# Refining a nanobody against a PadR-family protein

The target is a Parcubacteria group protein containing a transcription regulator PadR N-terminal domain.

Target sequence: MNNDHTPLTPAVFHILLALSSEERHGYDIMKQVAKDSNNSVTMGPGTLYGSIKRMIDSGLITEVGTKLGENNKERIYYRLTAKGRKQLGAEINRYSAVVKMVKKSAPQFS

Starting nanobody sequence: QVQLVESGGGLVQAGDSLRLSCAASGRIFDLPLMGWFRQAPGKERERVASITPLPVRTDYADSVKGRFTISRDNAKRTLYLQMNTLKPEDTAVYYCAAFDILGEQYWGQGTQVTVSS

Here is the predicted structure of the unmutated complex.
């Protein structure tokens, strides 16, 4: 799969970011994406699962099996792959470069 | 409005085979986790087998490994449990279940399987 040439969508970026600190089940991913984006990126269950399926197919994340979540309910957990972590890092670097450029050439936006 | 409907239960002899079917209406079949559960009288409901579609992974309770097989027919939107070499201790109501990405649970009404010795 060649997607290193395509910037990440907001949904993909925020799912990778949510998984950067720990494995999470779907509900926790949904909550973390909304929190990290100040509610500018929100997803319902169908949209979230659709994104997760495509990201698994692209090799960015993987299913790690079930574990007990809140209230001892079985849930499917996900984590970043090495490829996913690498792409997240590259995207963060892209944003860092833009912020640095804004501070130098357009400080009224910082 | 959204349902799971089990079928295929019945009374059989020890050693027989039986195939349970679960028809999933609406978007239930597309959920990330489906499975078969069973409950014998006076006992807690237990997981028998589960399956994920992406990637396809199956898991089985130790008591049924090698005898039971869970599978999906995507065209018919149906979940199956093939039960071979049935034993009296397999007697239970069998439930089809599905779980969405947020953890919401969807359950069928159950189908009785009775295995006589």
């Amino acid at each position: 799969m060649n997607n290193d040439h395509t910037p990440l969508t907001p949904a993909v970026f925020h799912i990778l970011l949510a998984l950067s600190s720990e494995e999470r089940h779907g509900y926790d991913i949904m909550k973390q994406v909304a929190k990290d984006s100040n509610n500018s990126v929100t997803m319902g269950p169908g949209t979230l699962y659709g994104s997760i399926k495509r990201m698994i197919d692209s090799g960015l994340i993987t299913e790690v099996g079930t574990k007990l979540g809140e209230n001892n309910k079985e849930r499917i957990y996900y984590r970043l792959t090495a490829k996913g972590r690498k792409q997240l890092g590259a995207e963060i670097n892209r944003y860092s470069a833009v912020v640095k450029m804004v501070k130098k050439s357009a400080p009224q936006f910082s | 409005q959204v349902q799971l409907v089990e079928s295929g239960g019945g009374l059989v002899q020890a050693g027989d085979s039986l195939r349970l079917s679960c028809a999933a209406s609406g978007r239930i079949f597309d959920l990330p986790l489906m499975g078969w559960f069973r409950q014998a009288p006076g006992k807690e409901r237990e997981r028998v087998a589960s399956i994920t579609p992406l990637p396809v992974r199956t898991d089985y309770a130790d008591s049924v490994k090698g005898r039971f097989t869970i599978s999906r027919d995507n065209a018919k939107r149906t979940l199956y449990l093939q039960m071979n070499t049935l034993k009296p201790e397999d007697t239970a109501v069998y439930y089809c279940a599905a779980f969405d990405i947020l953890g919401e649970q969807y359950w069928g009404q159950g189908t009785q399987v009775t295995v006589s010795s």

The site spans target helices (including Y27, P45, Y49, K53 and I56), strands (including E63, T66 and N72 through I76) and loop residue N71. Numbering runs sequentially along each chain, without an antibody scheme, and every change is in the nanobody. All structures and binding effects here are predictions, not experimental measurements.

## Step 1: L33V

L33 lies in CDR1, and its contacts are unknown because the starting nanobody cannot be placed reliably on the target. With valine, computed binding goes up, and this becomes the working design. V33 rests against target T66, E74 and I76, but without an earlier pose to compare, the cause of the gain is unclear.

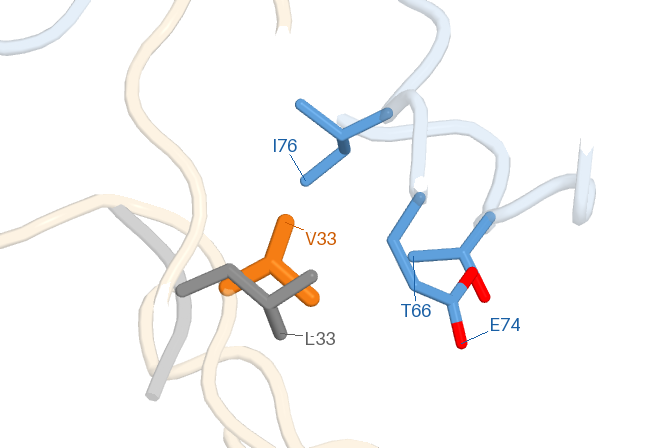
L33V beside target T66, E74 and I76, with the old side chain gray, the new one orange and target residues blue. These views use one predicted model apiece and draw its polar contacts as dashes; only those that persist from model to model count as bonds in the text.

## Step 2: T52N/P53L

In CDR2, T52 leans on target I76 and P53 grazes target Y49. The pair is predicted to be severely damaging and is dropped. No dependable pose remains, and either change could be responsible.

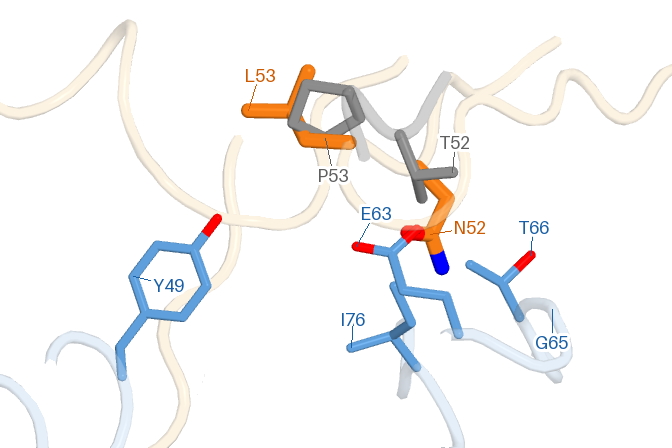
T52N/P53L overlaid on the earlier pose, near target Y49, E63 and I76.

## Step 3: S50T

S50 in CDR2 lightly touches target T66 and E74. Threonine makes the modelled interaction much weaker, so serine stays. The variant has no reliable placement, perhaps because a branch so near the backbone fits poorly here.

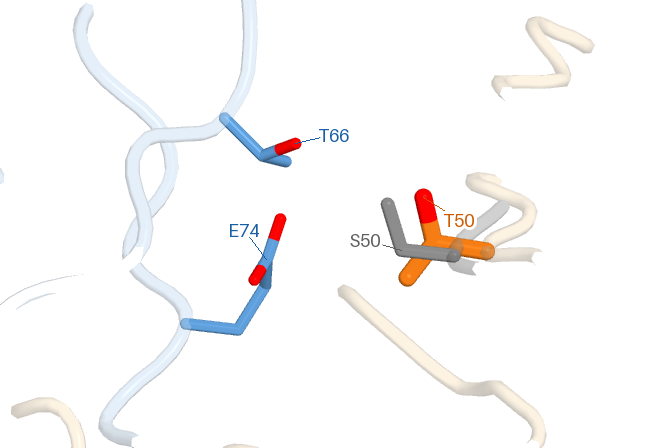
S50T with target T66 and E74.

## Step 4: L54Y

L54 in CDR2 lies against target K53 and I56. Tyrosine is predicted to be tolerated, with no clear gain, so leucine remains. Y54 keeps K53 and hydrogen-bonds to target D57 but gives up I56, which may be an even trade.

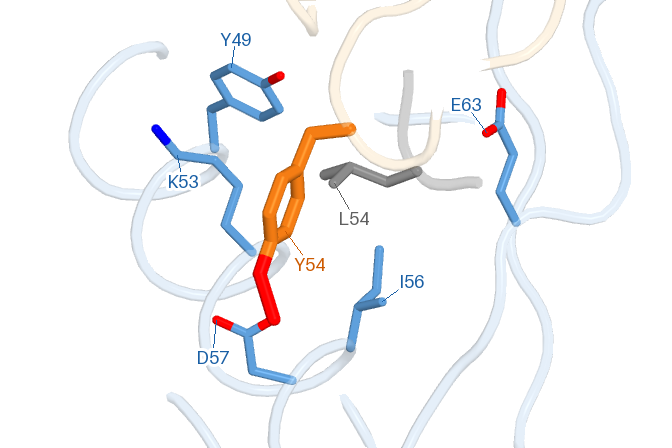
L54Y among target K53, I56 and D57.

## Step 5: P55V

P55 in CDR2 only just reaches target E63. Valine outperforms it in silico and is carried forward. V55 packs against E63, and nanobody D59 gains a hydrogen bond to target T66. Removing proline's constraint may let the loop settle closer.

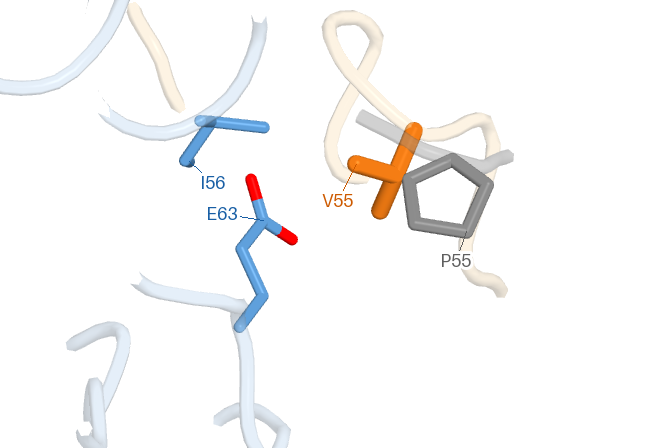
P55V near target I56 and E63.

## Step 6: V33D/I101D

V33 contacts target E74 and I76, while I101 in CDR3 nestles among target G26, P45, L48, Y49, I52 and Y78. Computed binding goes down sharply, and both changes are discarded. No credible pose is left. Burying a charge in a largely hydrophobic pocket and placing another beside E74 are both plausible costs, which this step cannot separate.

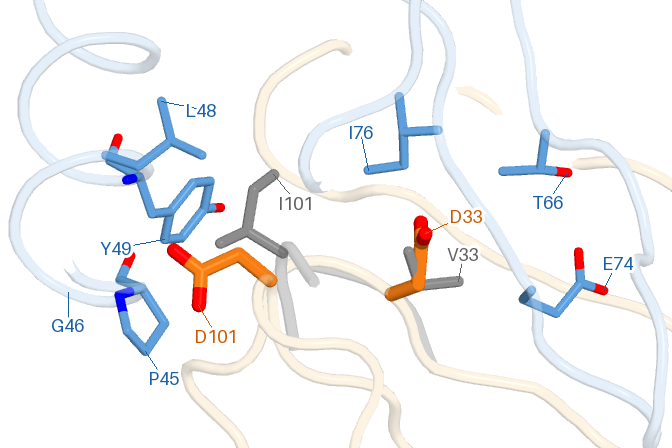
V33D/I101D overlaid on the earlier pose, with target P45, L48, Y49, E74 and I76.

## Step 7: V33L/R57L

V33 sits against target E74 and I76. R57 in CDR2 touches target G65 and hydrogen-bonds to the backbone of target V64. Together, the changes are predicted to strengthen binding, and both are kept.

L33 covers target T66, E74, R75 and I76, L57 meets target E63, and nanobody S50 gains a hydrogen bond to E74. Since this reverses step 1, leucine's value at 33 may depend on its surroundings, or R57L may supply the gain.

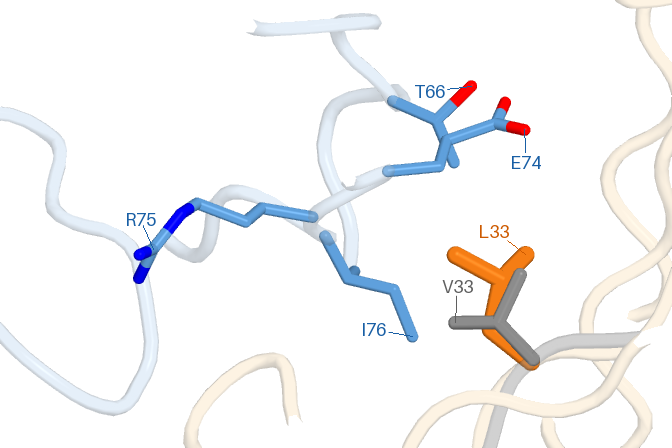
V33L against target T66, E74, R75 and I76.

## Step 8: L102A

L102 in CDR3 packs against target Y27, M30 and P45. Alanine underperforms in silico, so leucine is retained. A102 preserves a backbone hydrogen bond to target R75 but loses M30, suggesting that hydrophobic reach matters.

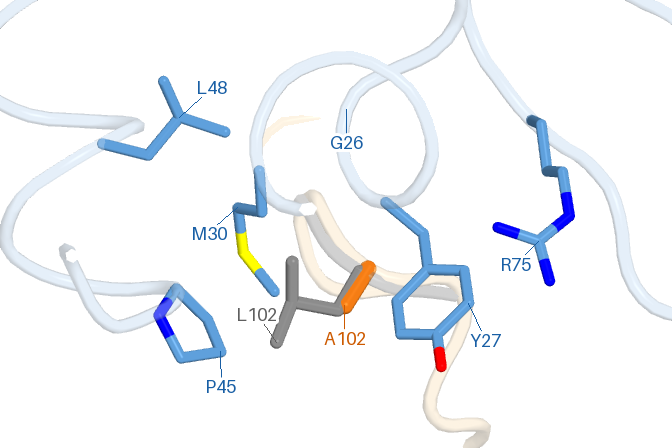
L102A with target Y27, M30, P45 and R75.

## Step 9: P53V

Nanobody P53 makes only glancing contact with target Y49. Valine is predicted to be advantageous and joins the working design. Its own contact is equally faint, but neighbouring L54 regains target I56, lost in step 7, so the benefit may come through loop shape.

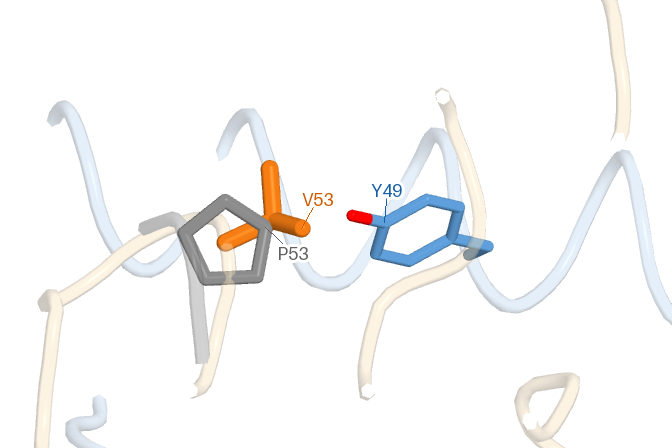
P53V beside target Y49.

## Step 10: L54W

Nanobody L54 now contacts target Y49, K53 and I56. With tryptophan, the modelled interaction gets far weaker, and the change is rejected. W54 keeps these partners and adds target I52, while nanobody I101 loses target P45. The bulky ring may disturb the nearby pocket, though the contacts hardly explain so large a drop.

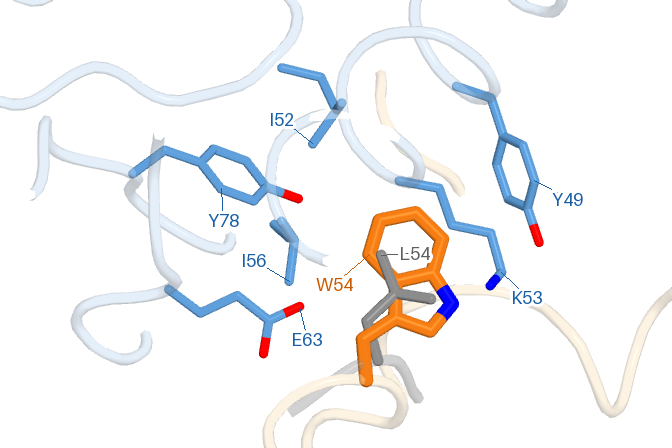
L54W among target Y49, I52, K53 and I56.

## Step 11: V55L/D59T

In CDR2, V55 rests on target E63 and D59 brushes target T66. Computed binding goes up, and the working design takes both changes. L55 spans target I56, T62 and E63, T59 remains peripheral, and nanobody R47 gains a hydrogen bond to T66. Leucine's longer reach is a plausible contributor, although it is not tested alone.

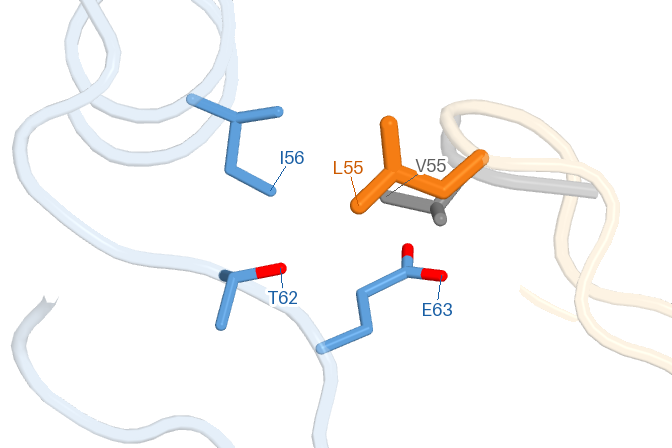
V55L with target I56, T62 and E63.

## Step 12: L55P

Nanobody L55 bridges the target's helical I56 and strand residues T62 and E63. Returning to proline is predicted to weaken binding greatly, so leucine stays. P55 holds only E63, and nanobody T52 and L54 also lose contacts. Proline probably both shortens the reach and reshapes the loop.

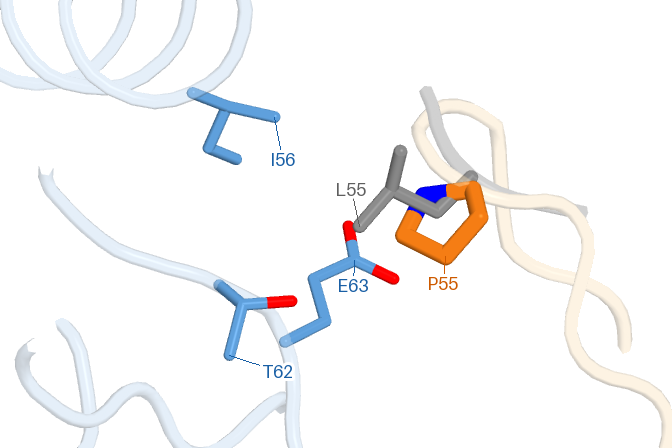
L55P near target I56, T62 and E63.

## Step 13: L31V/L33T

In CDR1, L31 skims target Y49, while L33 covers target T66, E74, R75 and I76. The pair underperforms in silico and is set aside. V31 still skims Y49, but T33 scarcely reaches the strands. That lost packing may outweigh a new salt bridge from nanobody D30 to target K53.

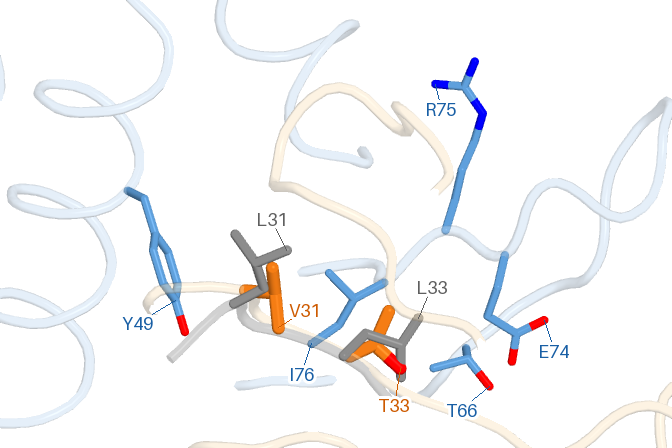
L31V/L33T with target Y49, T66, E74, R75 and I76.

## Step 14: L33N/Q105E

L33 occupies the same strand patch, and Q105 in CDR3 hydrogen-bonds to the backbone of target N71. Computed binding goes down, and neither change is kept. N33 retains only target I76, and E105 loses the hydrogen bond, plausibly because glutamate lacks glutamine's donor group. Either loss could matter.

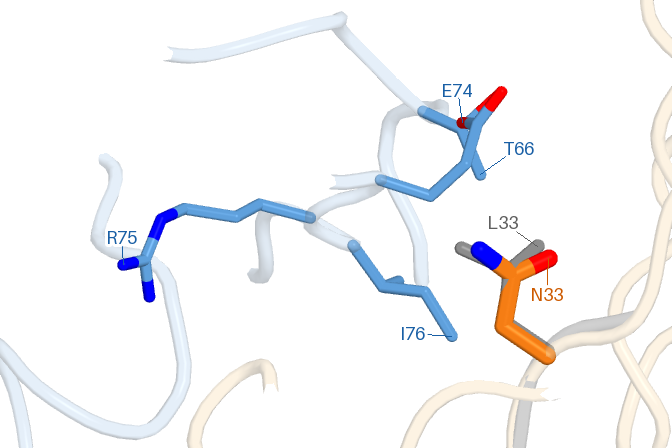
L33N beside target T66, E74, R75 and I76.

## Step 15: S50Q

Nanobody S50 hydrogen-bonds to target E74. Glutamine is predicted to be damaging and is not adopted. Q50 bonds to target T66 as well as E74, but nanobody framework residue F37 trades target L68 and N72 for E74. The longer side chain may gain its bond at the expense of nearby packing.

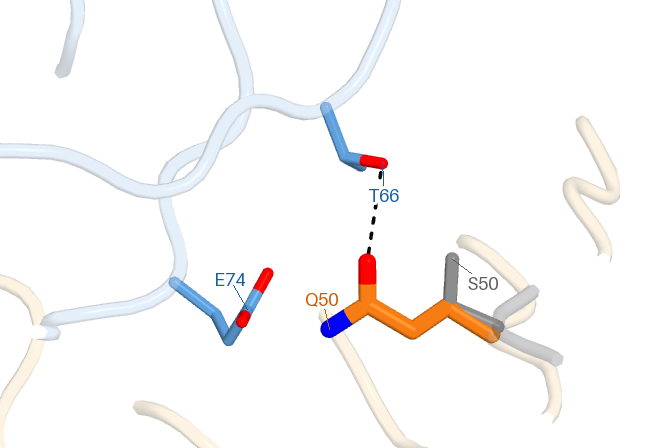
S50Q with target T66 and E74.

## Step 16: S50N/L54H

S50 bonds to target E74, while L54 lies against target Y49 and K53. Computed binding is essentially unchanged, so the working design stands. N50 bonds to target T66 and E74 without costing nanobody F37 its contacts. H54 packs against target K53 and I56 and bonds to target D57. Losing Y49, along with the bond from nanobody R47 to T66, may offset these gains.

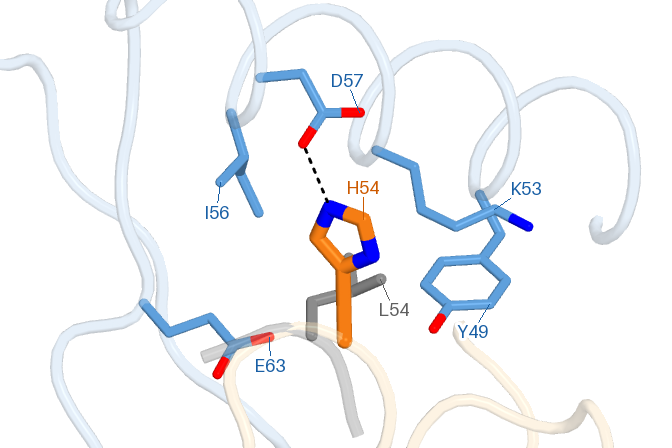
L54H among target Y49, K53, I56 and D57.

## What this target wants

The best design is the one from step 11, carrying P53V/P55L/R57L/D59T relative to the start. It far outperforms the starting nanobody in silico and has a confidently predicted interface.

Final sequence: QVQLVESGGGLVQAGDSLRLSCAASGRIFDLPLMGWFRQAPGKERERVASITVLLVLTTYADSVKGRFTISRDNAKRTLYLQMNTLKPEDTAVYYCAAFDILGEQYWGQGTQVTVSS

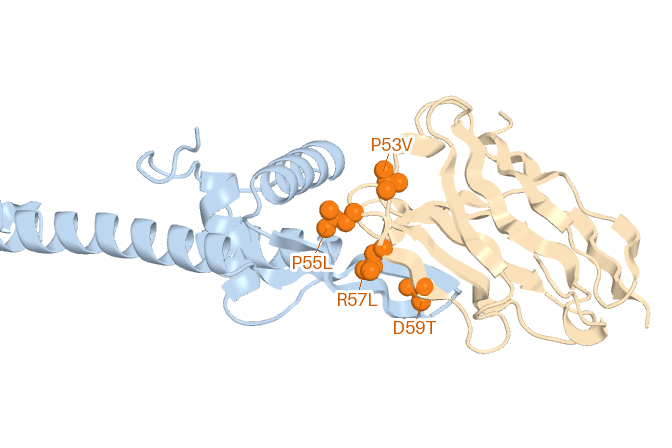
The final complex, with the target pale blue, the nanobody pale orange and side chains that differ from the start as orange spheres.

Against the target's helices, the predictions favor aliphatic nanobody side chains: I101 in the pocket around target L48, Y49 and I52, and L102 reaching target M30. Along the strands, they favor L33 over target E74 and I76, with L55 linking target E63 to helical I56. In CDR2, valine is preferred to proline at 53, and position 54 accepts leucine or tyrosine.

Polar contacts complete the modelled interface: nanobody R47 forms a salt bridge with target E74, a small S50 hydrogen-bonds to the same residue, and Q105 bonds to the backbone of target N71.

The predictions argue against threonine or glutamine at nanobody position 50, tryptophan at 54, proline at 55 and alanine at 102. Polar residues at 33, acidic ones at 101 or 105, and T52N/P53L also look unfavorable, though that evidence comes only from paired changes.